# Side-chain changes in a minibinder against 5-formyltetrahydrofolate cyclo-ligase

A lone tryptophan marks the binding site on 5-formyltetrahydrofolate cyclo-ligase from Actinomycetota, where loops rich in aromatic residues adjoin helices bearing glutamates. A 72-residue minibinder meets this surface through its second and third helices. All structures here are predicted, and every binding outcome is computed from their interfaces rather than measured.

Target sequence: MKADKAEAKRLLRQRLRQQREARYTEHNLLHLLDLPELAKASVIASYSSYGFEPDTEALNQELIVRGKTLLLPRINGETLEFVQWDGKIENFSYNKKIAEPIGTAWGESDAIDLILVPALAIDPDGYRLGQGGGYYDRALANLPAWRHGVVYNYERMEHDLPRESWDIPVNSW

Starting binder: MSEKDRISQAIVDTILSLIKKSNDEDELLELKSITKGLLSYYRRNNDYKFQFLFQYLKIKAKMIIRKVREAR

Modelled complex:
Amino acid sequence: MKADKAEAKRLLRQRLRQQREARYTEHNLLHLLDLPELAKASVIASYSSYGFEPDTEALNQELIVRGKTLLLPRINGETLEFVQWDGKIENFSYNKKIAEPIGTAWGESDAIDLILVPALAIDPDGYRLGQGGGYYDRALANLPAWRHGVVYNYERMEHDLPRESWDIPVNSW
Amino acid sequence: MSEKDRISQAIVDTILSLIKKSNDEDELLELKSITKGLLSYYRRNNDYKFQFLFQYLKIKAKMIIRKVREAR
Repeated sequence: MKADKAEAKRLLRQRLRQQREARYTEHNLLHLLDLPELAKASVIASYSSYGFEPDTEALNQELIVRGKTLLLPRINGETLEFVQWDGKIENFSYNKKIAEPIGTAWGESDAIDLILVPALAIDPDGYRLGQGGGYYDRALANLPAWRHGVVYNYERMEHDLPRESWDIPVNSW
Repeated sequence: MSEKDRISQAIVDTILSLIKKSNDEDELLELKSITKGLLSYYRRNNDYKFQFLFQYLKIKAKMIIRKVREAR
């Protein structure tokens, strides 16, 4: 049963990644500015899109222009920490395979109002299929923020995804 | 830093300088178009750093185009 879930997830990730590459076109996520929970948020954790992910570049810059505190993820061991980014390329590190913000990690006592959670698919109950590393599930476990899942429209599933007991659903998508 | 990375960084620096110095909408639109082509190249080659840097240059060009249009 657990092995069956893992295999189902692996096959679905492979199909969804292939679908993303095949369907990728220029786009933006500026419509998220109209989400009430984002509009009222002061501190927003976004992500630095790469490859064929839903593209946050325009959204992230607009959040900074509108005076929001923008946080971006950085890997710390087995979980994520979040670092404020001011929009300047000088404040990103390129020493790893991924670009990560430079700076002091956002502290545990500092509130985050909303987090954009990247995923490959989201089911009707808000459960996500991620890349398989578990980073967001571990980060979200102790993070009282509004969780907004980010997928392409065709990645909103009509039926349940395979899930584990530790998976954290999003509040909206 | 590898020789490919030095070349890629020089391209980034050159385009950024051209974008910053321009107040000509047609030139800025051309530089944006060139940047989009380079972004596609680095995306296809899984070059995460330079994909990010060319994404940034595209945004910078769009912001300056907006300023040029507003000044008319």

Each step alters the working design, meaning the best binder predicted so far.

## 1. Positions 44 and 46

Compared with the starting design, the binder carrying R to Q at position 44 and N to R at position 46 shows a large gain in predicted affinity. Neither original residue holds a steady contact. Now Q44, in helix 2, rests against target F52, while R46, in a loop, forms a salt bridge with target E21. Either contact could explain the gain, and both changes are carried forward.

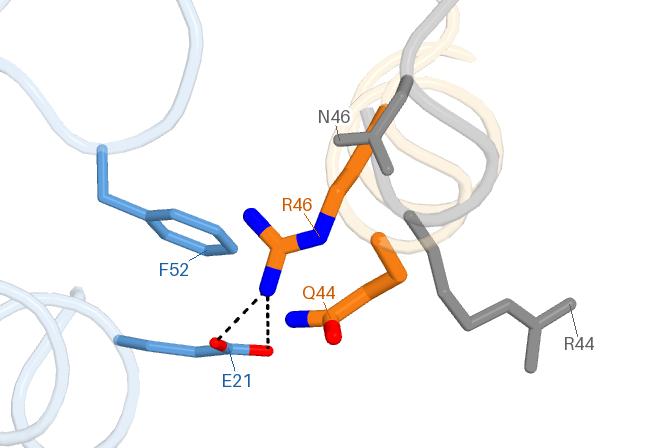
R to Q at position 44 and N to R at position 46, with old side chains gray, new ones orange, and target E21 and F52 blue. In every panel, a dashed line is a polar contact in that particular model; the description keeps to bonds found in a majority of the models.

## 2. Positions 58 and 60

Together, K to E at position 58 and K to R at position 60 sharply lower predicted affinity. In helix 3, position 58 trades a salt bridge with target E26 for a like-charge encounter, the likely cause, even though binder K62 takes over the bridge. Position 60 only grazes target Q61 with either side chain.

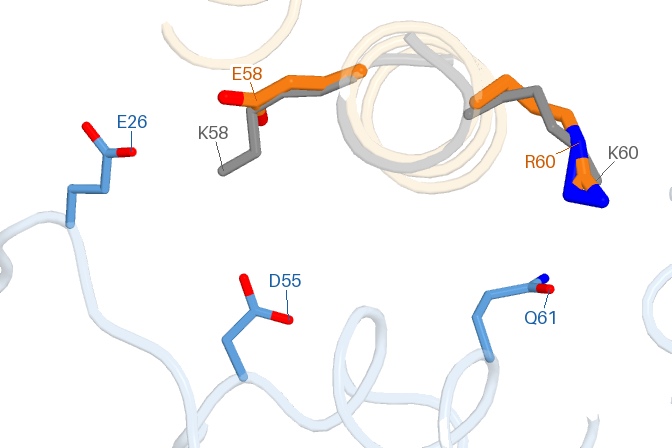
K to E at position 58 and K to R at position 60, with target E26, D55 and Q61.

## 3. Positions 56 and 66

With Y to S at position 56 and R to K at position 66, modelled recognition is much poorer. Binder Y56 lies against target W85 and I89 and hydrogen-bonds to the G87 backbone, whereas the small serine scarcely reaches I89. Further along helix 3, K66 loses the arginine's salt bridge to target E62. Both losses may contribute.

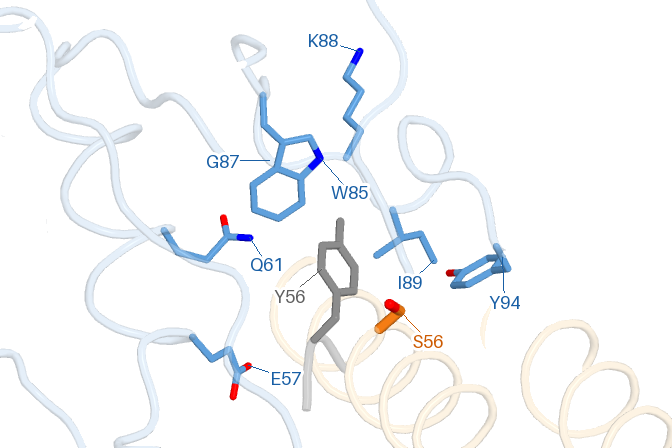
Y to S at position 56, with target W85, G87 and I89.

## 4. Position 44

Q to S at position 44 gives a worse predicted binder. Serine loses the glutamine's contact with target F52, probably because it is too short to reach the ring.

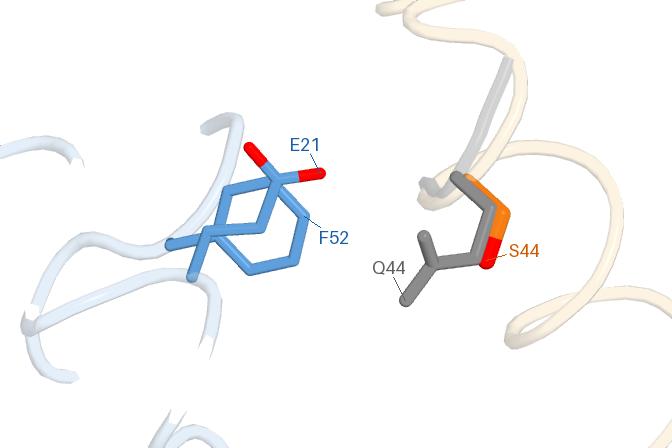
Q to S at position 44, with target E21 and F52.

## 5. Position 44

Q to L at position 44 is expected to lower affinity greatly. Leucine might seem a natural replacement against the aromatic target F52, but this variant cannot be placed reliably on the target, so contacts cannot explain the loss. Glutamine stays.

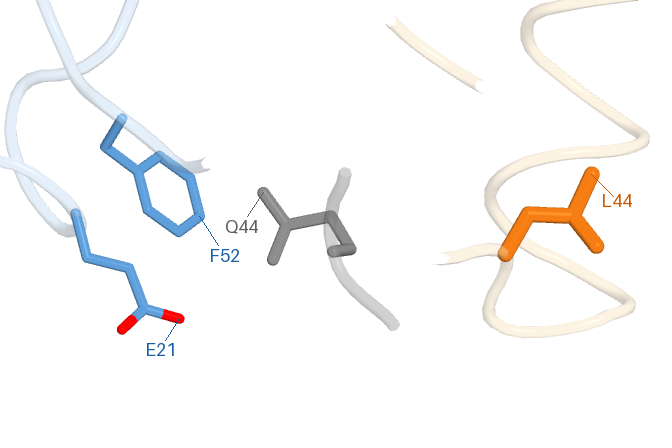
Q to L at position 44, overlaid on the working design's pose, with target E21 and F52.

## 6. Position 59

Relative to the working design, I to M at position 59 seems to strongly disfavor the modelled complex. Isoleucine, in helix 3, fits against target E57, A58 and Q61. Methionine loses Q61, and binder F52 separates from target W85. A compact, branched side chain may suit this helical surface better than a long, flexible one.

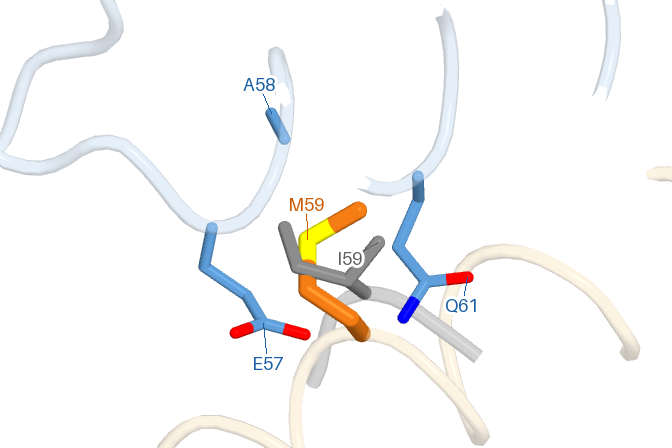
I to M at position 59, with target E57, A58 and Q61.

## 7. Positions 51 and 59

The binder carrying Q to E at position 51 and I to V at position 59 shows a large loss of predicted affinity. Both positions keep their partners, with E51 still touching target Y50 and hydrogen-bonding to the G51 backbone. Binder Y48, however, loses target G51 and I98. The added negative charge may be unwelcome at this acidic site, but this step cannot separate the two changes.

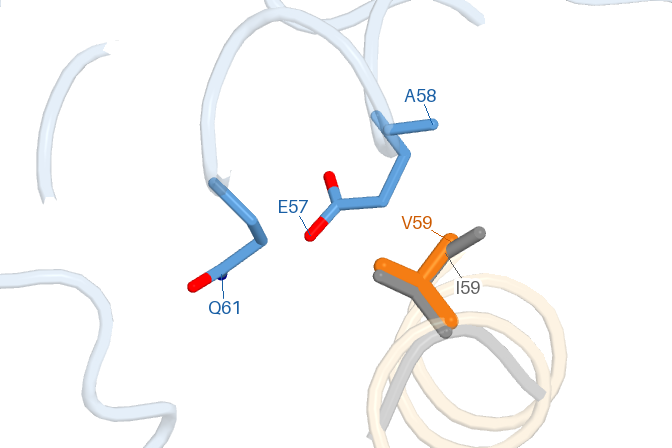
I to V at position 59, with target E57, A58 and Q61.

## 8. Positions 58 and 59

K to T at position 58 with I to L at position 59 lowers computed affinity. Threonine gives up the salt bridge to target E26, and leucine, like methionine, misses target Q61. The bridge from binder R66 to target E62 also disappears, leaving several plausible causes.

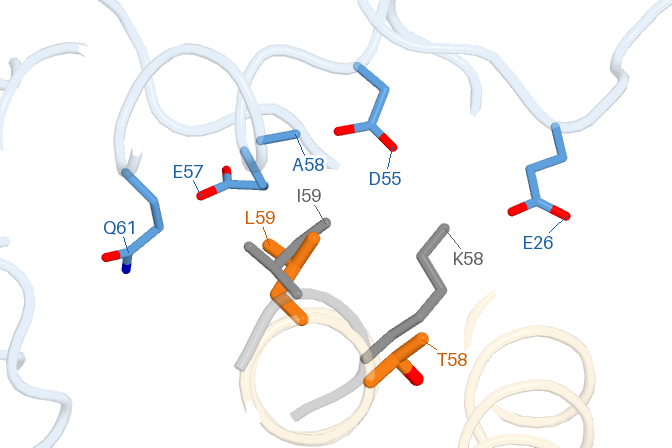
K to T at position 58 and I to L at position 59, with target E26, E57, A58 and Q61.

## 9. Position 55

With Q to S at position 55, predicted recognition is better. The glutamine in helix 3 hydrogen-bonds to target S49 and D55 and leans on E57, while serine only brushes E57. Binder F52 now reaches that glutamate, so the smaller residue may let its neighbor settle closer, outweighing the lost bonds. S55 joins the working design.

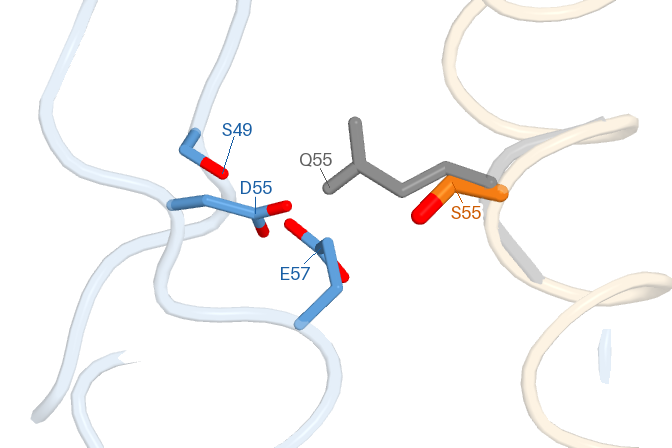
Q to S at position 55, with target S49, D55 and E57.

## 10. Positions 43 and 49

R to Y at position 43 and K to Y at position 49 give a much worse predicted binder. From helix 2, R43 spans target Y24, G51 and F52, but the stiffer tyrosine retains only Y24. Position 49 touches target Y94 either way, making position 43 the likelier cause.

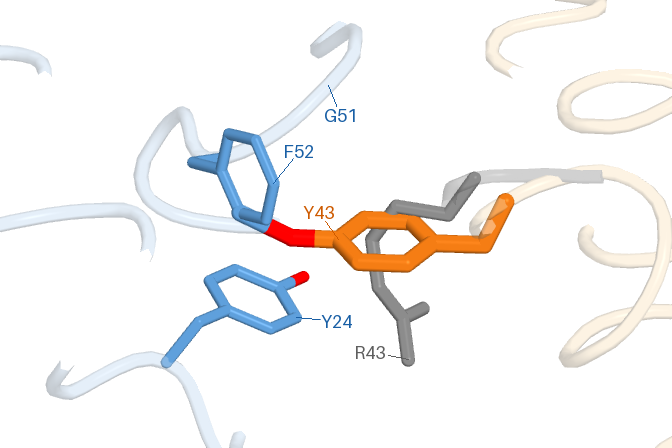
R to Y at position 43, with target Y24, G51 and F52.

## 11. Positions 53 and 62

L to K at position 53 and K to E at position 62, both in helix 3, are expected to raise affinity. Lysine preserves leucine's contacts with target I89 and Y94, presumably through its hydrocarbon stem, and binder Y56 regains contact with target W85. Position 62, previously without a steady partner, now puts a like charge near target E26, so the contacts explain the gain only partly. Both changes are kept.

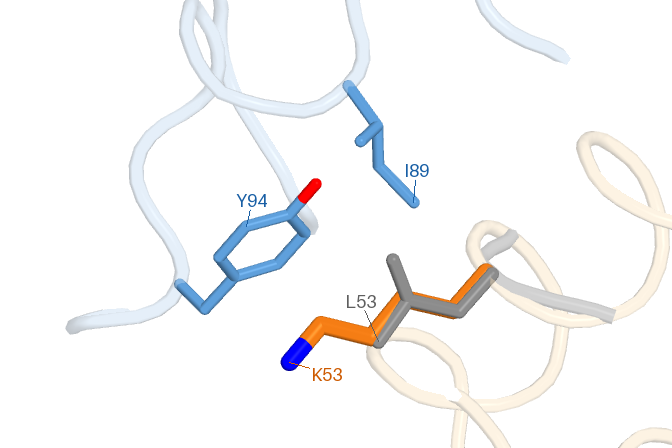
L to K at position 53, with target I89 and Y94.

## 12. Positions 46 and 59

R to K at position 46 and I to V at position 59 seem to leave predicted complex formation essentially unaffected. Valine keeps isoleucine's partners, while K46 loses the salt bridge to target E21, suggesting that this bridge matters little here. Neither change is adopted.

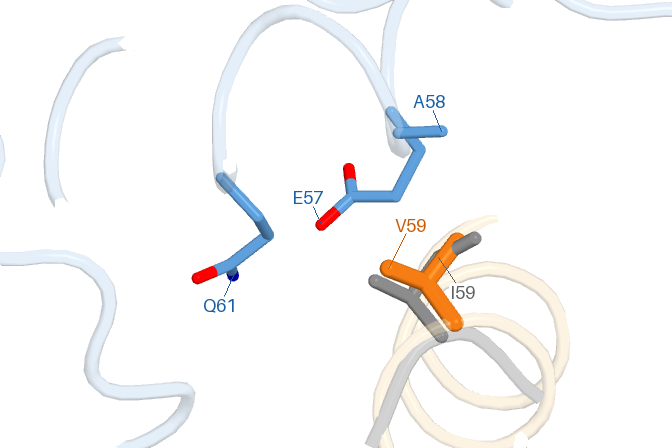
I to V at position 59, with target E57, A58 and Q61.

## 13. Position 59

The binder carrying only I to V at position 59 shows about the same predicted affinity as the working design. Valine holds target E57, A58 and Q61, although binder F52 slips off E57. Isoleucine and valine both branch next to the backbone, which may be the shape this surface prefers. The result also points toward E51 as the liability in step 7, though the background differs. Isoleucine stays.

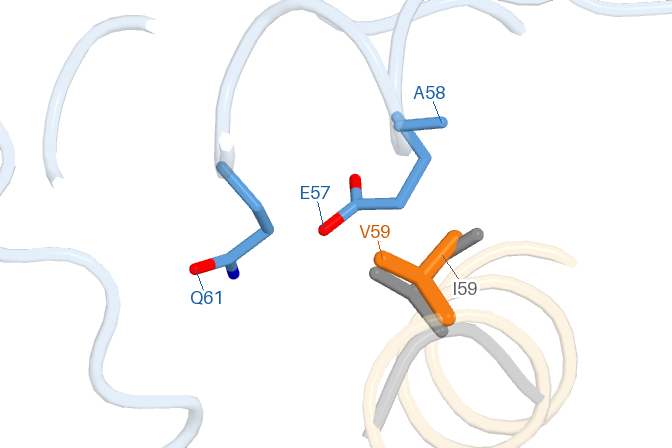
I to V at position 59 alone, with target E57, A58 and Q61.

## 14. Positions 36 and 51

K to Y at position 36 with Q to H at position 51 greatly lowers modelled affinity. In helix 2, tyrosine still touches target E26 but cannot replace lysine's salt bridge. Histidine retains the contact with target Y50 and the hydrogen bond to the G51 backbone. The lost charge pair is a plausible cause, although the histidine ring may also fit poorly.

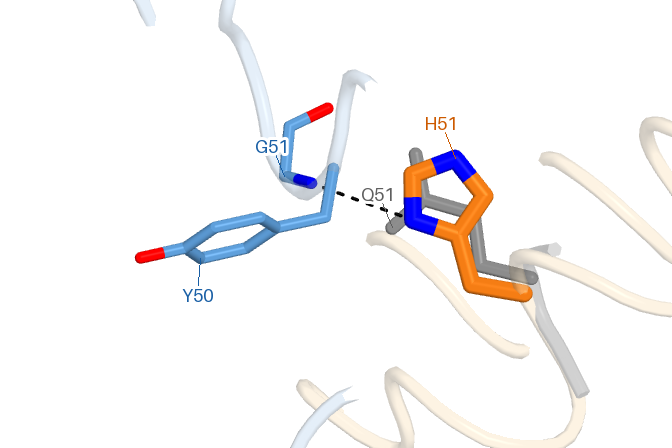
Q to H at position 51, with target Y50 and G51.

## 15. Positions 48 and 66

With Y to N at position 48 and R to G at position 66, predicted recognition is poorer. Binder Y48 covers target Y50, G51, K97 and I98, while the smaller asparagine reaches only Y50 and I98. Glycine removes the salt bridge to target E62 and may loosen helix 3. Either change could be responsible.

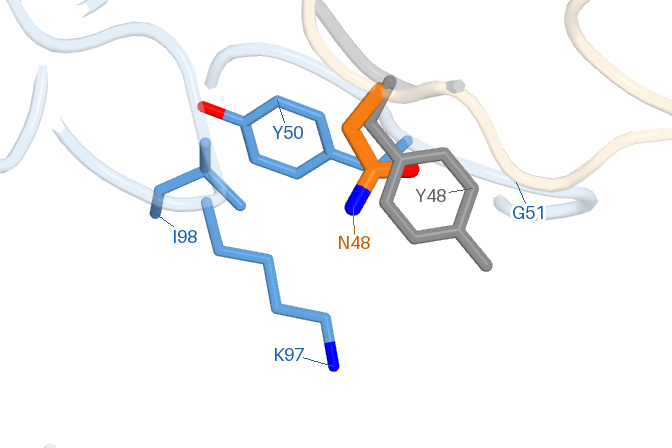
Y to N at position 48, with target Y50, G51, K97 and I98.

## 16. Positions 52 and 66

F to Y at position 52 and R to Y at position 66 give a far weaker predicted binder. Binder F52 nestles among target E57, W85, F92, Y94 and A99. Tyrosine adds contact with target S48 and a hydrogen bond to E57 but loses W85 and Y94, suggesting that its hydroxyl draws the ring away from the aromatic walls. Binder Y66 also forfeits the bridge to target E62.

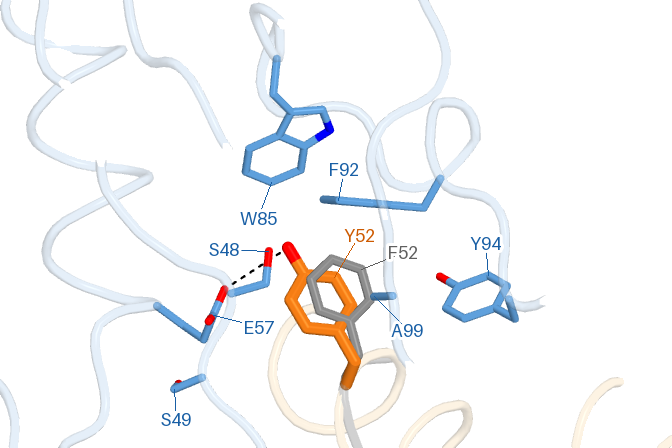
F to Y at position 52, with target S48, E57, W85, F92, Y94 and A99.

## The resulting design

The best design comes from step 11 and is predicted to bind far better than the start. It carries Q44, R46, K53, S55 and E62.

Final binder: MSEKDRISQAIVDTILSLIKKSNDEDELLELKSITKGLLSYYRQNRDYKFQFKFSYLKIKAEMIIRKVREAR

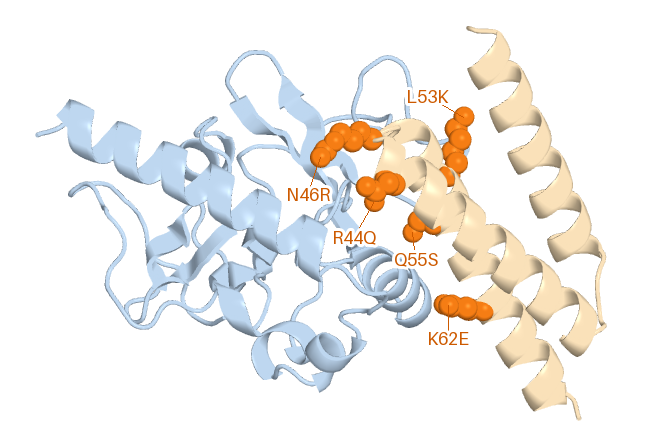
The final complex, with the target pale blue, the binder pale orange and side chains that differ from the start as orange spheres.

## What the target wants

The predictions favor an aromatic face on binder helix 3: phenylalanine at 52 in the pocket beside target W85, tyrosine at 56 reaching the target G87 backbone, and tyrosine at 48 across target Y50 and I98. Around it, binder K36 and K58 pair with target E26, and binder R66 with target E62. Binder R43 and Q51 engage the loop around target G51. These preferences rest on paired changes, so individual contributions remain inferred.

Single changes favor glutamine over serine or leucine at binder position 44, serine over glutamine at 55, and isoleucine or valine over methionine at 59. Lysine appears acceptable at 46 and 53.

The predictions argue against shrinking the aromatic residues, adding a hydroxyl at binder position 52, placing tyrosine at 43 or glutamate at 51 or 58, and removing the positive charges that pair with target E26 and E62.